# Fitting a nanobody to an acyl carrier protein

The target is an acyl carrier protein from Actinomycetes, or possibly one domain of it. Its largely helical site has hydrophobic side chains beside charged ones.

Target: MEPKTLSRQEIRATVVSALLATKPDQQAGALVDDETAIGGAGLGISSLNMLQALVRIEDSLGIVFDDRTVADAALHSVGSVVDLVEHVLAEQRR

Starting nanobody: QVQLVESGGGLVQAGGSLRLSCAASGSVSLIKMTGWYRQAPGKQRELVAAIAKSGRIGYADSVKGRFTLSRDNAKNTVYLQMNSLKPEDTAVYYCNVFAGRDYWGQGTQVTVSS

Numbering runs sequentially along each chain, without an antibody scheme. Changed residues belong to the binder, and their partners to the target. All structures and binding effects here, however plausible, are computed rather than measured.

## The helix's charged end

Problem: Binder Lys32 forms a salt bridge with Asp59, Gly58 grazes Leu48 and Leu51, and Phe98 rests on Val55, Arg56 and Asp59. What does Lys32Tyr + Gly58Leu + Phe98Thr do?

Solution: Predicted affinity decreases sharply. No reliable pose emerges; losing the salt bridge and Phe98's ring may both contribute.

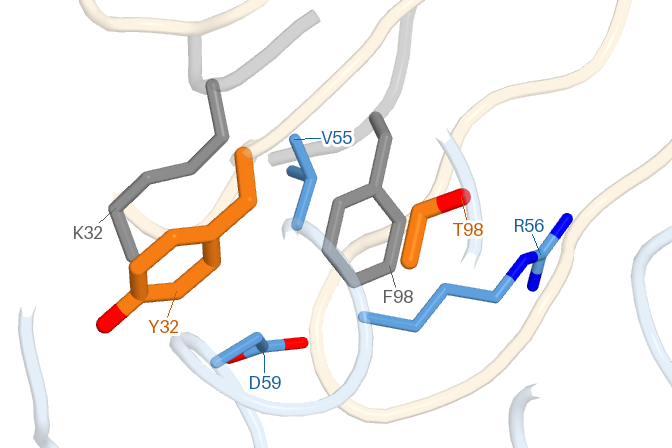
Phe98Thr and Lys32Tyr near target Val55, Arg56 and Asp59, with old side chains gray, new ones orange and target residues blue. In every panel, a dashed line is a polar contact in that particular model; the text follows the consensus of the predictions, so the two can differ.

Problem: Binder Gly100 brushes Asp59, a partner it shares with Lys32 and Phe98. What about Lys32Met + Phe98Asn + Gly100Asn?

Solution: The predicted effect is strongly negative. Placement is uncertain, perhaps because small, polar asparagine cannot cover the helix as a ring does.

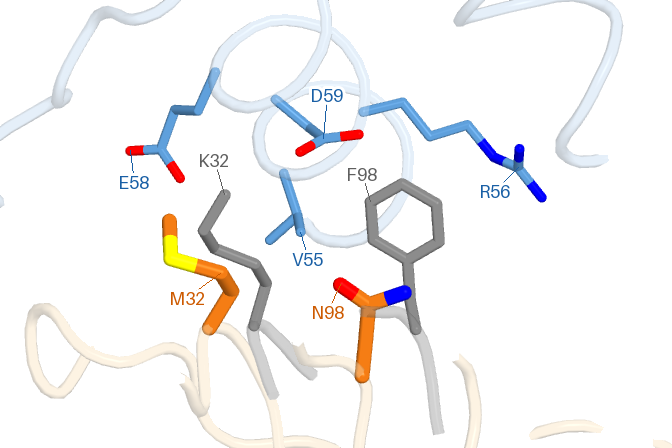
Phe98Asn and Lys32Met beside target Val55, Arg56 and Asp59.

Problem: Binder Gly100 skims Asp59, and Asp102 pairs with target Arg56. How does Gly100Asn + Asp102Tyr fare?

Solution: It is predicted to diminish binding greatly. Asn100 finds no lasting partner and Tyr102 hardly reaches the arginine, suggesting that the charge pair matters.

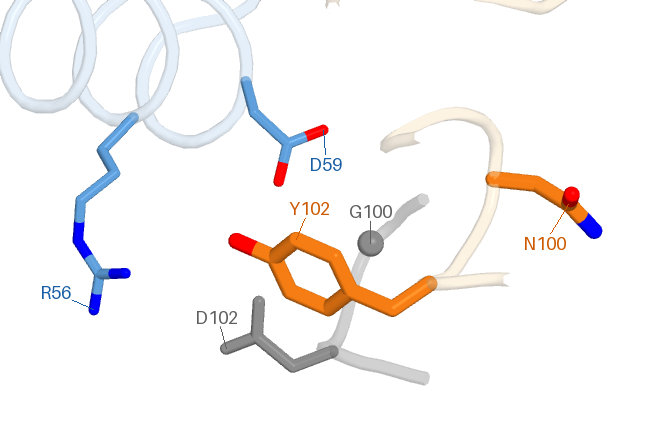
Asp102Tyr and Gly100Asn with target Arg56 and Asp59.

## CDR2 and the leucine patch

Problem: Binder Lys53 has no regular partner, while Gly58 grazes Leu48 and Leu51. What follows from Lys53Arg + Gly58Asp?

Solution: Predicted affinity increases, and this becomes the working design. Asp58 nestles against target Ser47 and Leu48, hydrogen-bonding to the serine and the leucine's backbone, while binder Lys32 gains packing against Asp59. Carboxylates accept hydrogen bonds well and Arg53 stays unengaged, so Asp58 is the likelier cause, though it is not tested alone.

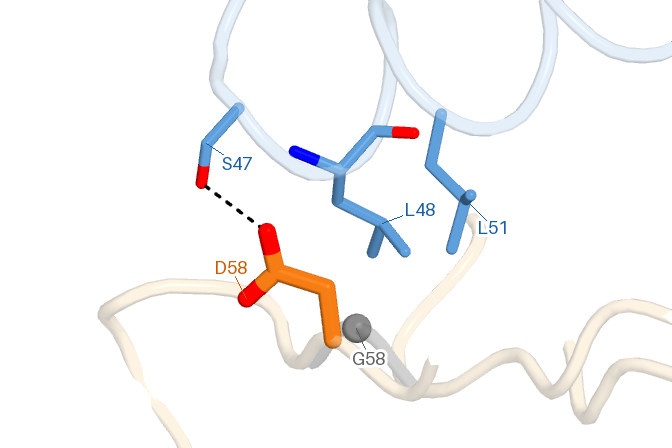
Gly58Asp beside target Ser47, Leu48 and Leu51.

Problem: Binder Ala50 and Ile57 lie at the edge of the target's leucine patch, and Asp58 holds Ser47 and Leu48. What does Ala50Gln + Ile57Val + Asp58Thr bring?

Solution: The predicted effect is negative. In a shifted pose, Gln50 bonds to Gln52 and the Leu48 backbone, Thr58 meets Leu51, and Val57 is unengaged. These gains, and new framework contacts, may not repay Asp58's bonds and packing lost elsewhere.

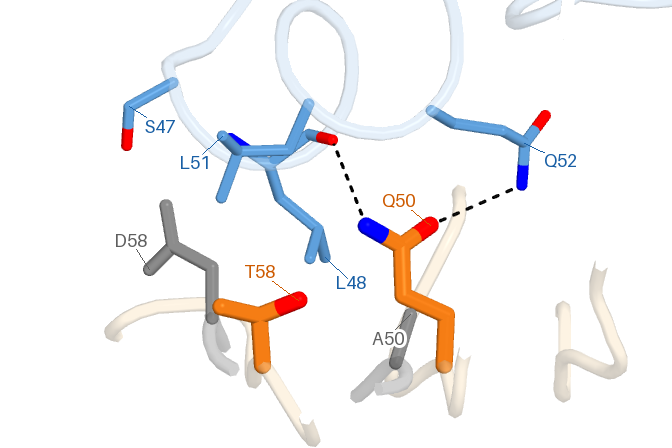
Asp58Thr and Ala50Gln with target Ser47, Leu48, Leu51 and Gln52.

Problem: Binder Asp58 bonds to Ser47 and Leu48, while Phe98 and Asp102 share target Arg56. What happens with Asp58Met + Phe98Lys + Asp102Thr?

Solution: Predicted affinity decreases steeply. No dependable pose appears, plausibly because anchors at both ends of the site vanish together.

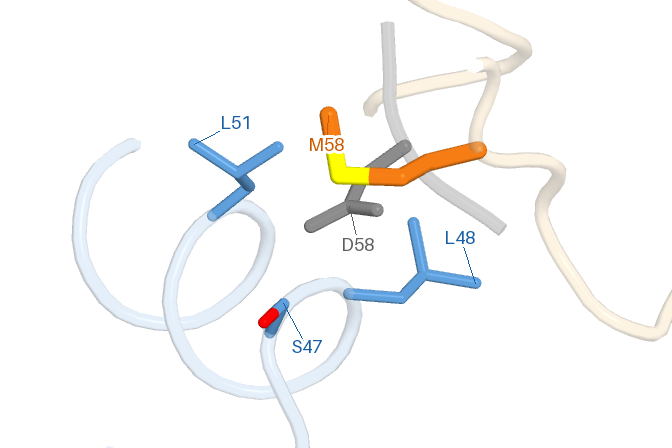
Asp58Met near target Ser47, Leu48 and Leu51.

Problem: Binder Lys32 pairs with Asp59, and the binder's own Arg56 lies against Leu51 and Asp67. How does Lys32Met + Arg56Glu compare?

Solution: The predicted effect is about neutral, and the working design stays. The salt bridge disappears, and Glu56 keeps Leu51 but approaches like-charged Asp67. New framework contacts with target Thr22, Pro24 and Asp25 may compensate.

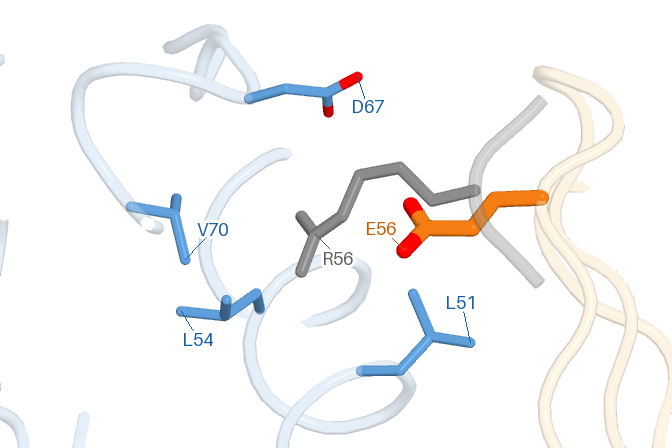
Arg56Glu among target Leu51, Leu54, Asp67 and Val70.

Problem: Binder Ser54 skims Asp67, Asp58 bonds to Ser47 and Leu48, and Asp102 pairs with target Arg56. What of Ser54Leu + Asp58Gly + Asp102Asn?

Solution: This variant is predicted to diminish binding severely. All three new residues make only glancing contact, so removing both carboxylates probably explains the loss.

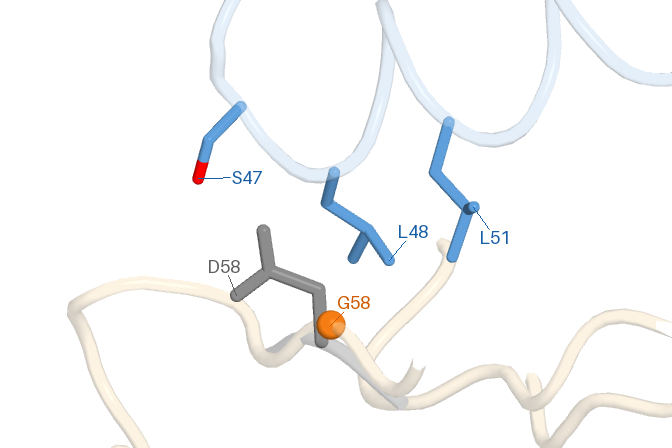
Asp58Gly beside target Ser47, Leu48 and Leu51.

## CDR3 and the helix face

Problem: Binder Phe98 covers target Val55, Arg56 and Asp59, and Asp102 pairs with that arginine. What does Phe98Tyr + Asp102Arg do?

Solution: Its predicted effect is strongly negative. The pose is unresolved, but repulsion between binder Arg102 and target Arg56 is a reasonable suspect.

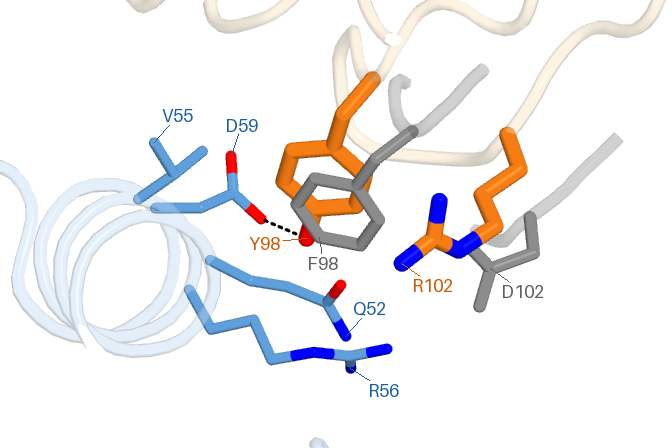
Phe98Tyr and Asp102Arg with target Gln52, Val55, Arg56 and Asp59.

Problem: Binder Met33 contacts Leu51, Gln52 and Val55, Phe98 covers Val55, Arg56 and Asp59, and Ala99 lacks a stable partner. What about Met33Leu + Phe98Tyr + Ala99Ser?

Solution: It is predicted to boost binding and becomes the working design. Leu33 rests on Gln52 and Val55, Tyr98 adds a hydrogen bond to Asp59, and Ser99 remains free. The pose shifts, trading bonds to target Ser47 and Gln52 for bonds from binder Tyr37 and Gln44 to the Thr22 and Asp25 backbones, plus packing against Pro24. The new hydroxyl and broader footprint may both help, but no change is isolated.

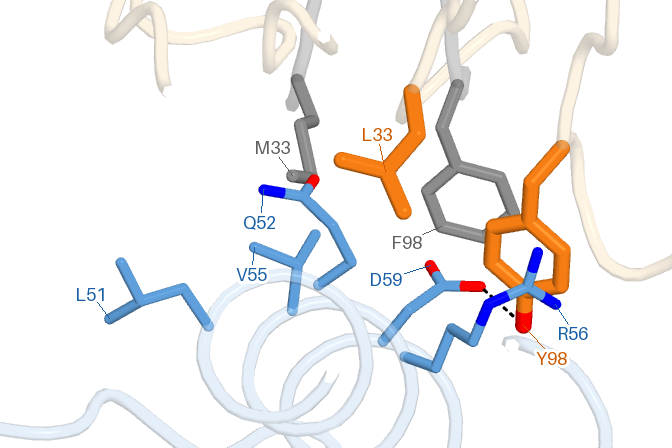
Phe98Tyr and Met33Leu along target Leu51, Gln52, Val55, Arg56 and Asp59.

Problem: Binder Arg56 now only grazes Leu51, and Gly100 brushes Asp59. How does Arg56Phe + Gly100Leu fare?

Solution: Predicted affinity decreases. Phe56 settles against Leu51, binder Asp58 loses that contact, and Leu100 finds no lasting partner. Glycine's flexibility may suit CDR3 better.

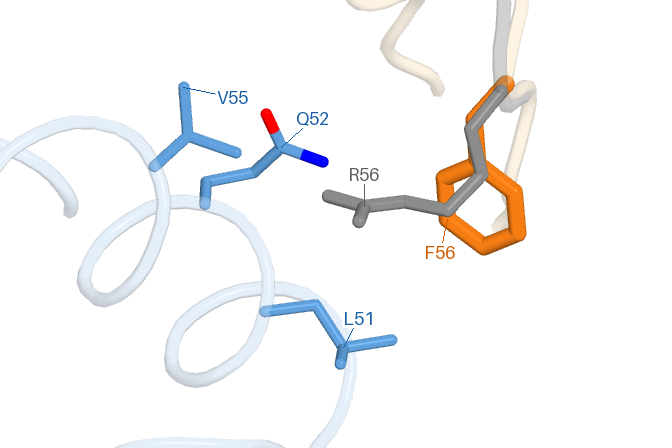
Arg56Phe near target Leu51, Gln52 and Val55.

Problem: Binder Tyr59 skims Leu48, while Tyr98 lies on target Arg56 and bonds to Asp59. What comes of Tyr59Ala + Tyr98Arg?

Solution: A large negative effect is predicted. Ala59 still skims Leu48, and Arg98 pairs with Asp59 but sits close to target Arg56. That repulsion, and a shift that loses framework contacts around target Pro24, probably outweigh the gains.

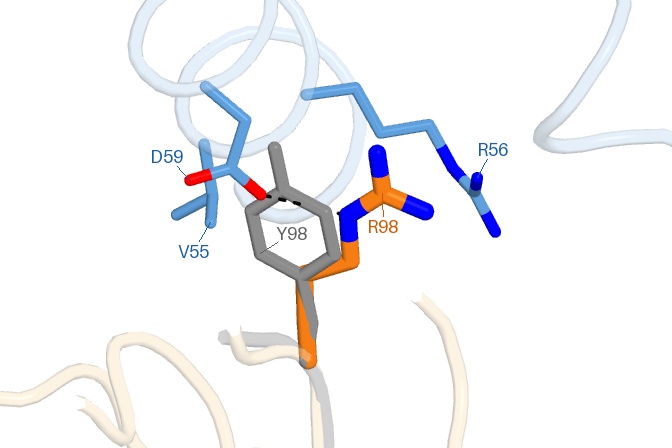
Tyr98Arg near target Val55, Arg56 and Asp59, with the old binder overlaid on the new pose.

## Around target Gln52

Problem: Binder Leu33 contacts Gln52 and Val55, Asp58 now meets Leu51 and bonds to Gln52, and Tyr59 grazes Leu48. What does Leu33Asp + Asp58Tyr + Tyr59Glu yield?

Solution: Predicted affinity decreases greatly. Asp33 bonds to Gln52 and pairs with target Arg56, Tyr58 covers both leucines, and Glu59 stays peripheral. Burying a charge where leucine covered Val55 may cost more than these contacts return.

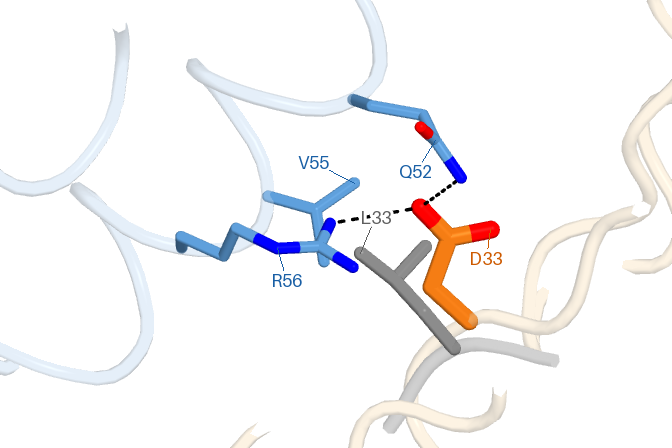
Leu33Asp beside target Gln52, Val55 and Arg56.

Problem: Binder Ala50 sits against Gln52, and Tyr98 against target Arg56 and Asp59. How does Ala50His + Tyr98His compare?

Solution: The pair is predicted to diminish binding sharply. With no trustworthy pose, crowding at binder position 50 and reduced coverage at 98 are only possibilities.

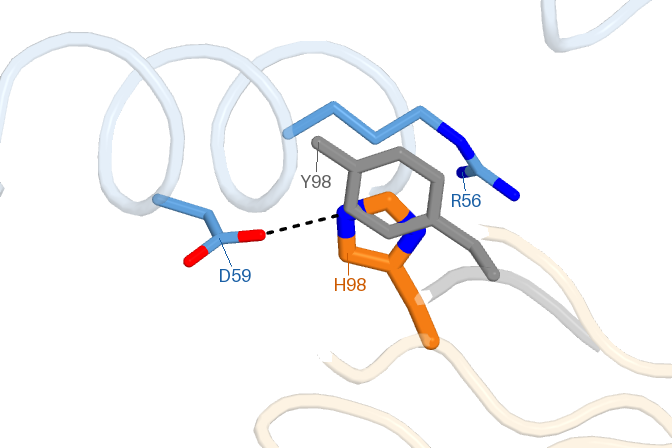
Tyr98His with target Arg56 and Asp59.

Problem: Binder Leu33 covers Gln52 and Val55, Asn96 brushes target Arg56, and Tyr98 engages that arginine and Asp59. What about Leu33Gln + Asn96Tyr + Tyr98Asn?

Solution: The predicted effect is heavily negative. No clear placement emerges; polar amides probably replace leucine and an aromatic ring poorly.

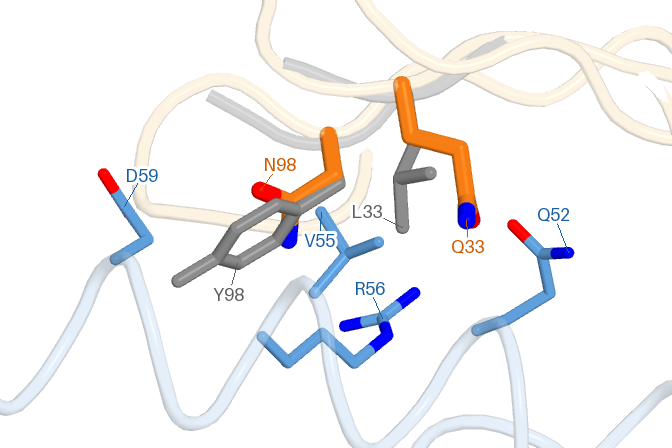
Tyr98Asn and Leu33Gln near target Gln52, Val55, Arg56 and Asp59, with the variant overlaid on the earlier pose.

## Around target Arg56 and Asp59

Problem: Binder Lys32 and Asp102 pair with target Asp59 and Arg56 respectively, and Tyr59 skims Leu48. What follows from Lys32Tyr + Tyr59Leu + Asp102Ser?

Solution: Predicted affinity decreases steeply. The pose is uncertain, plausibly because neither salt bridge can form.

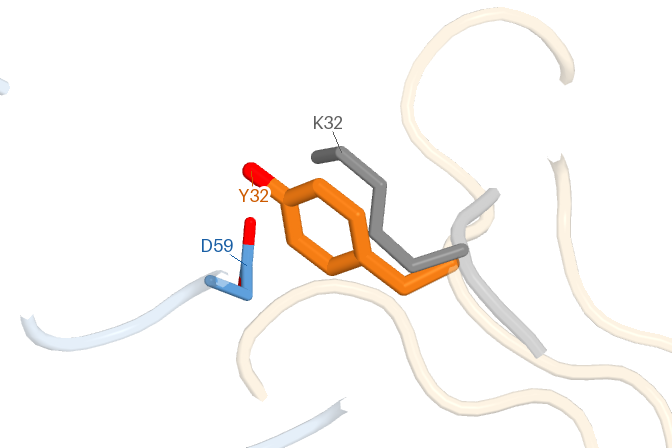
Lys32Tyr beside target Asp59, with the variant overlaid on the earlier pose.

Problem: Binder Tyr59 grazes Leu48, Gly100 brushes Asp59, and Asp102 pairs with target Arg56. What does Tyr59Trp + Gly100Asp + Asp102Glu do?

Solution: It is predicted to diminish binding greatly. Glu102 keeps the salt bridge, while Trp59 and Asp100 add little. Binder Ala50 loses its packing against Gln52, and Asp58 moves from Leu51 to Leu48, but these contacts hardly explain so large a loss.

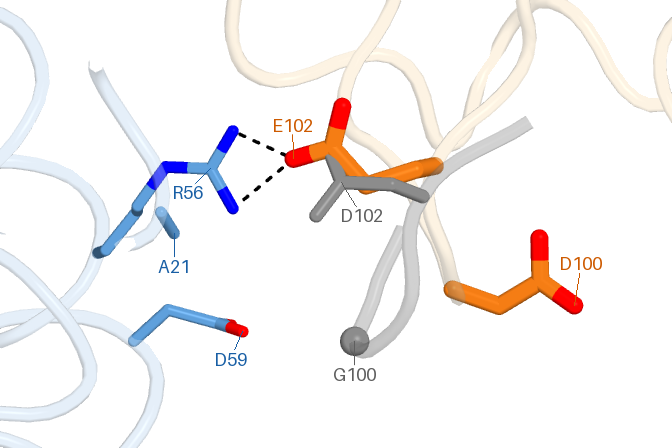
Asp102Glu and Gly100Asp with target Ala21, Arg56 and Asp59.

Problem: Binder Arg56 and Tyr59 lightly touch Leu51 and Leu48 respectively, while Tyr98 engages target Arg56 and Asp59. How does Arg56Met + Tyr59Trp + Tyr98Trp fare?

Solution: The predicted effect is strongly negative. Met56 rests on Leu51, both tryptophans keep their predecessors' contacts, and binder Ala50 slips off Gln52. Added bulk may disturb the fit, but the cause is unclear.

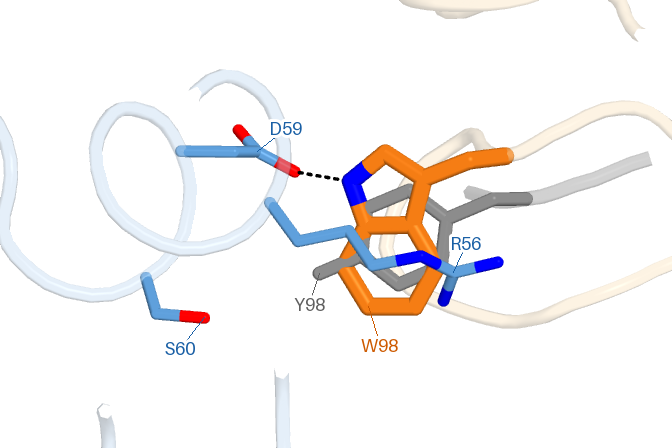
Tyr98Trp near target Arg56, Asp59 and Ser60.

## The whole interface

The best design by prediction carries Met33Leu + Lys53Arg + Gly58Asp + Phe98Tyr + Ala99Ser.

Final nanobody: QVQLVESGGGLVQAGGSLRLSCAASGSVSLIKLTGWYRQAPGKQRELVAAIARSGRIDYADSVKGRFTLSRDNAKNTVYLQMNSLKPEDTAVYYCNVYSGRDYWGQGTQVTVSS

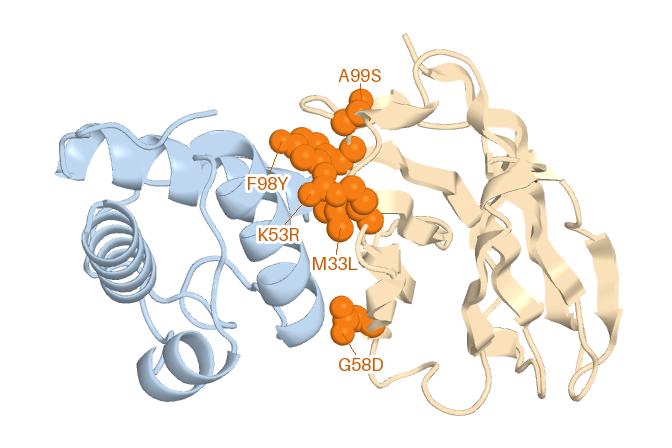
The final complex, with the target pale blue, the binder pale orange and changed side chains as orange spheres.

The predictions favor hydrophobic cover of the helix, edged by matching charges. On the binder, that means leucine at 33 over target Val55, tyrosine at 98 reaching target Asp59, and aspartate at 102 facing target Arg56. They also favor a hydrogen-bonding aspartate at binder position 58, with framework Tyr37, Gln44, Arg45 and Trp104 against the target's loop around Pro24. Binder Lys32's salt bridge appears more dispensable.

Because changes come in groups, the cautions are tentative: the predictions disfavor binders with polar residues at 33, small or positive ones at 98, larger ones at 50 or 100, or no negative charge at 102.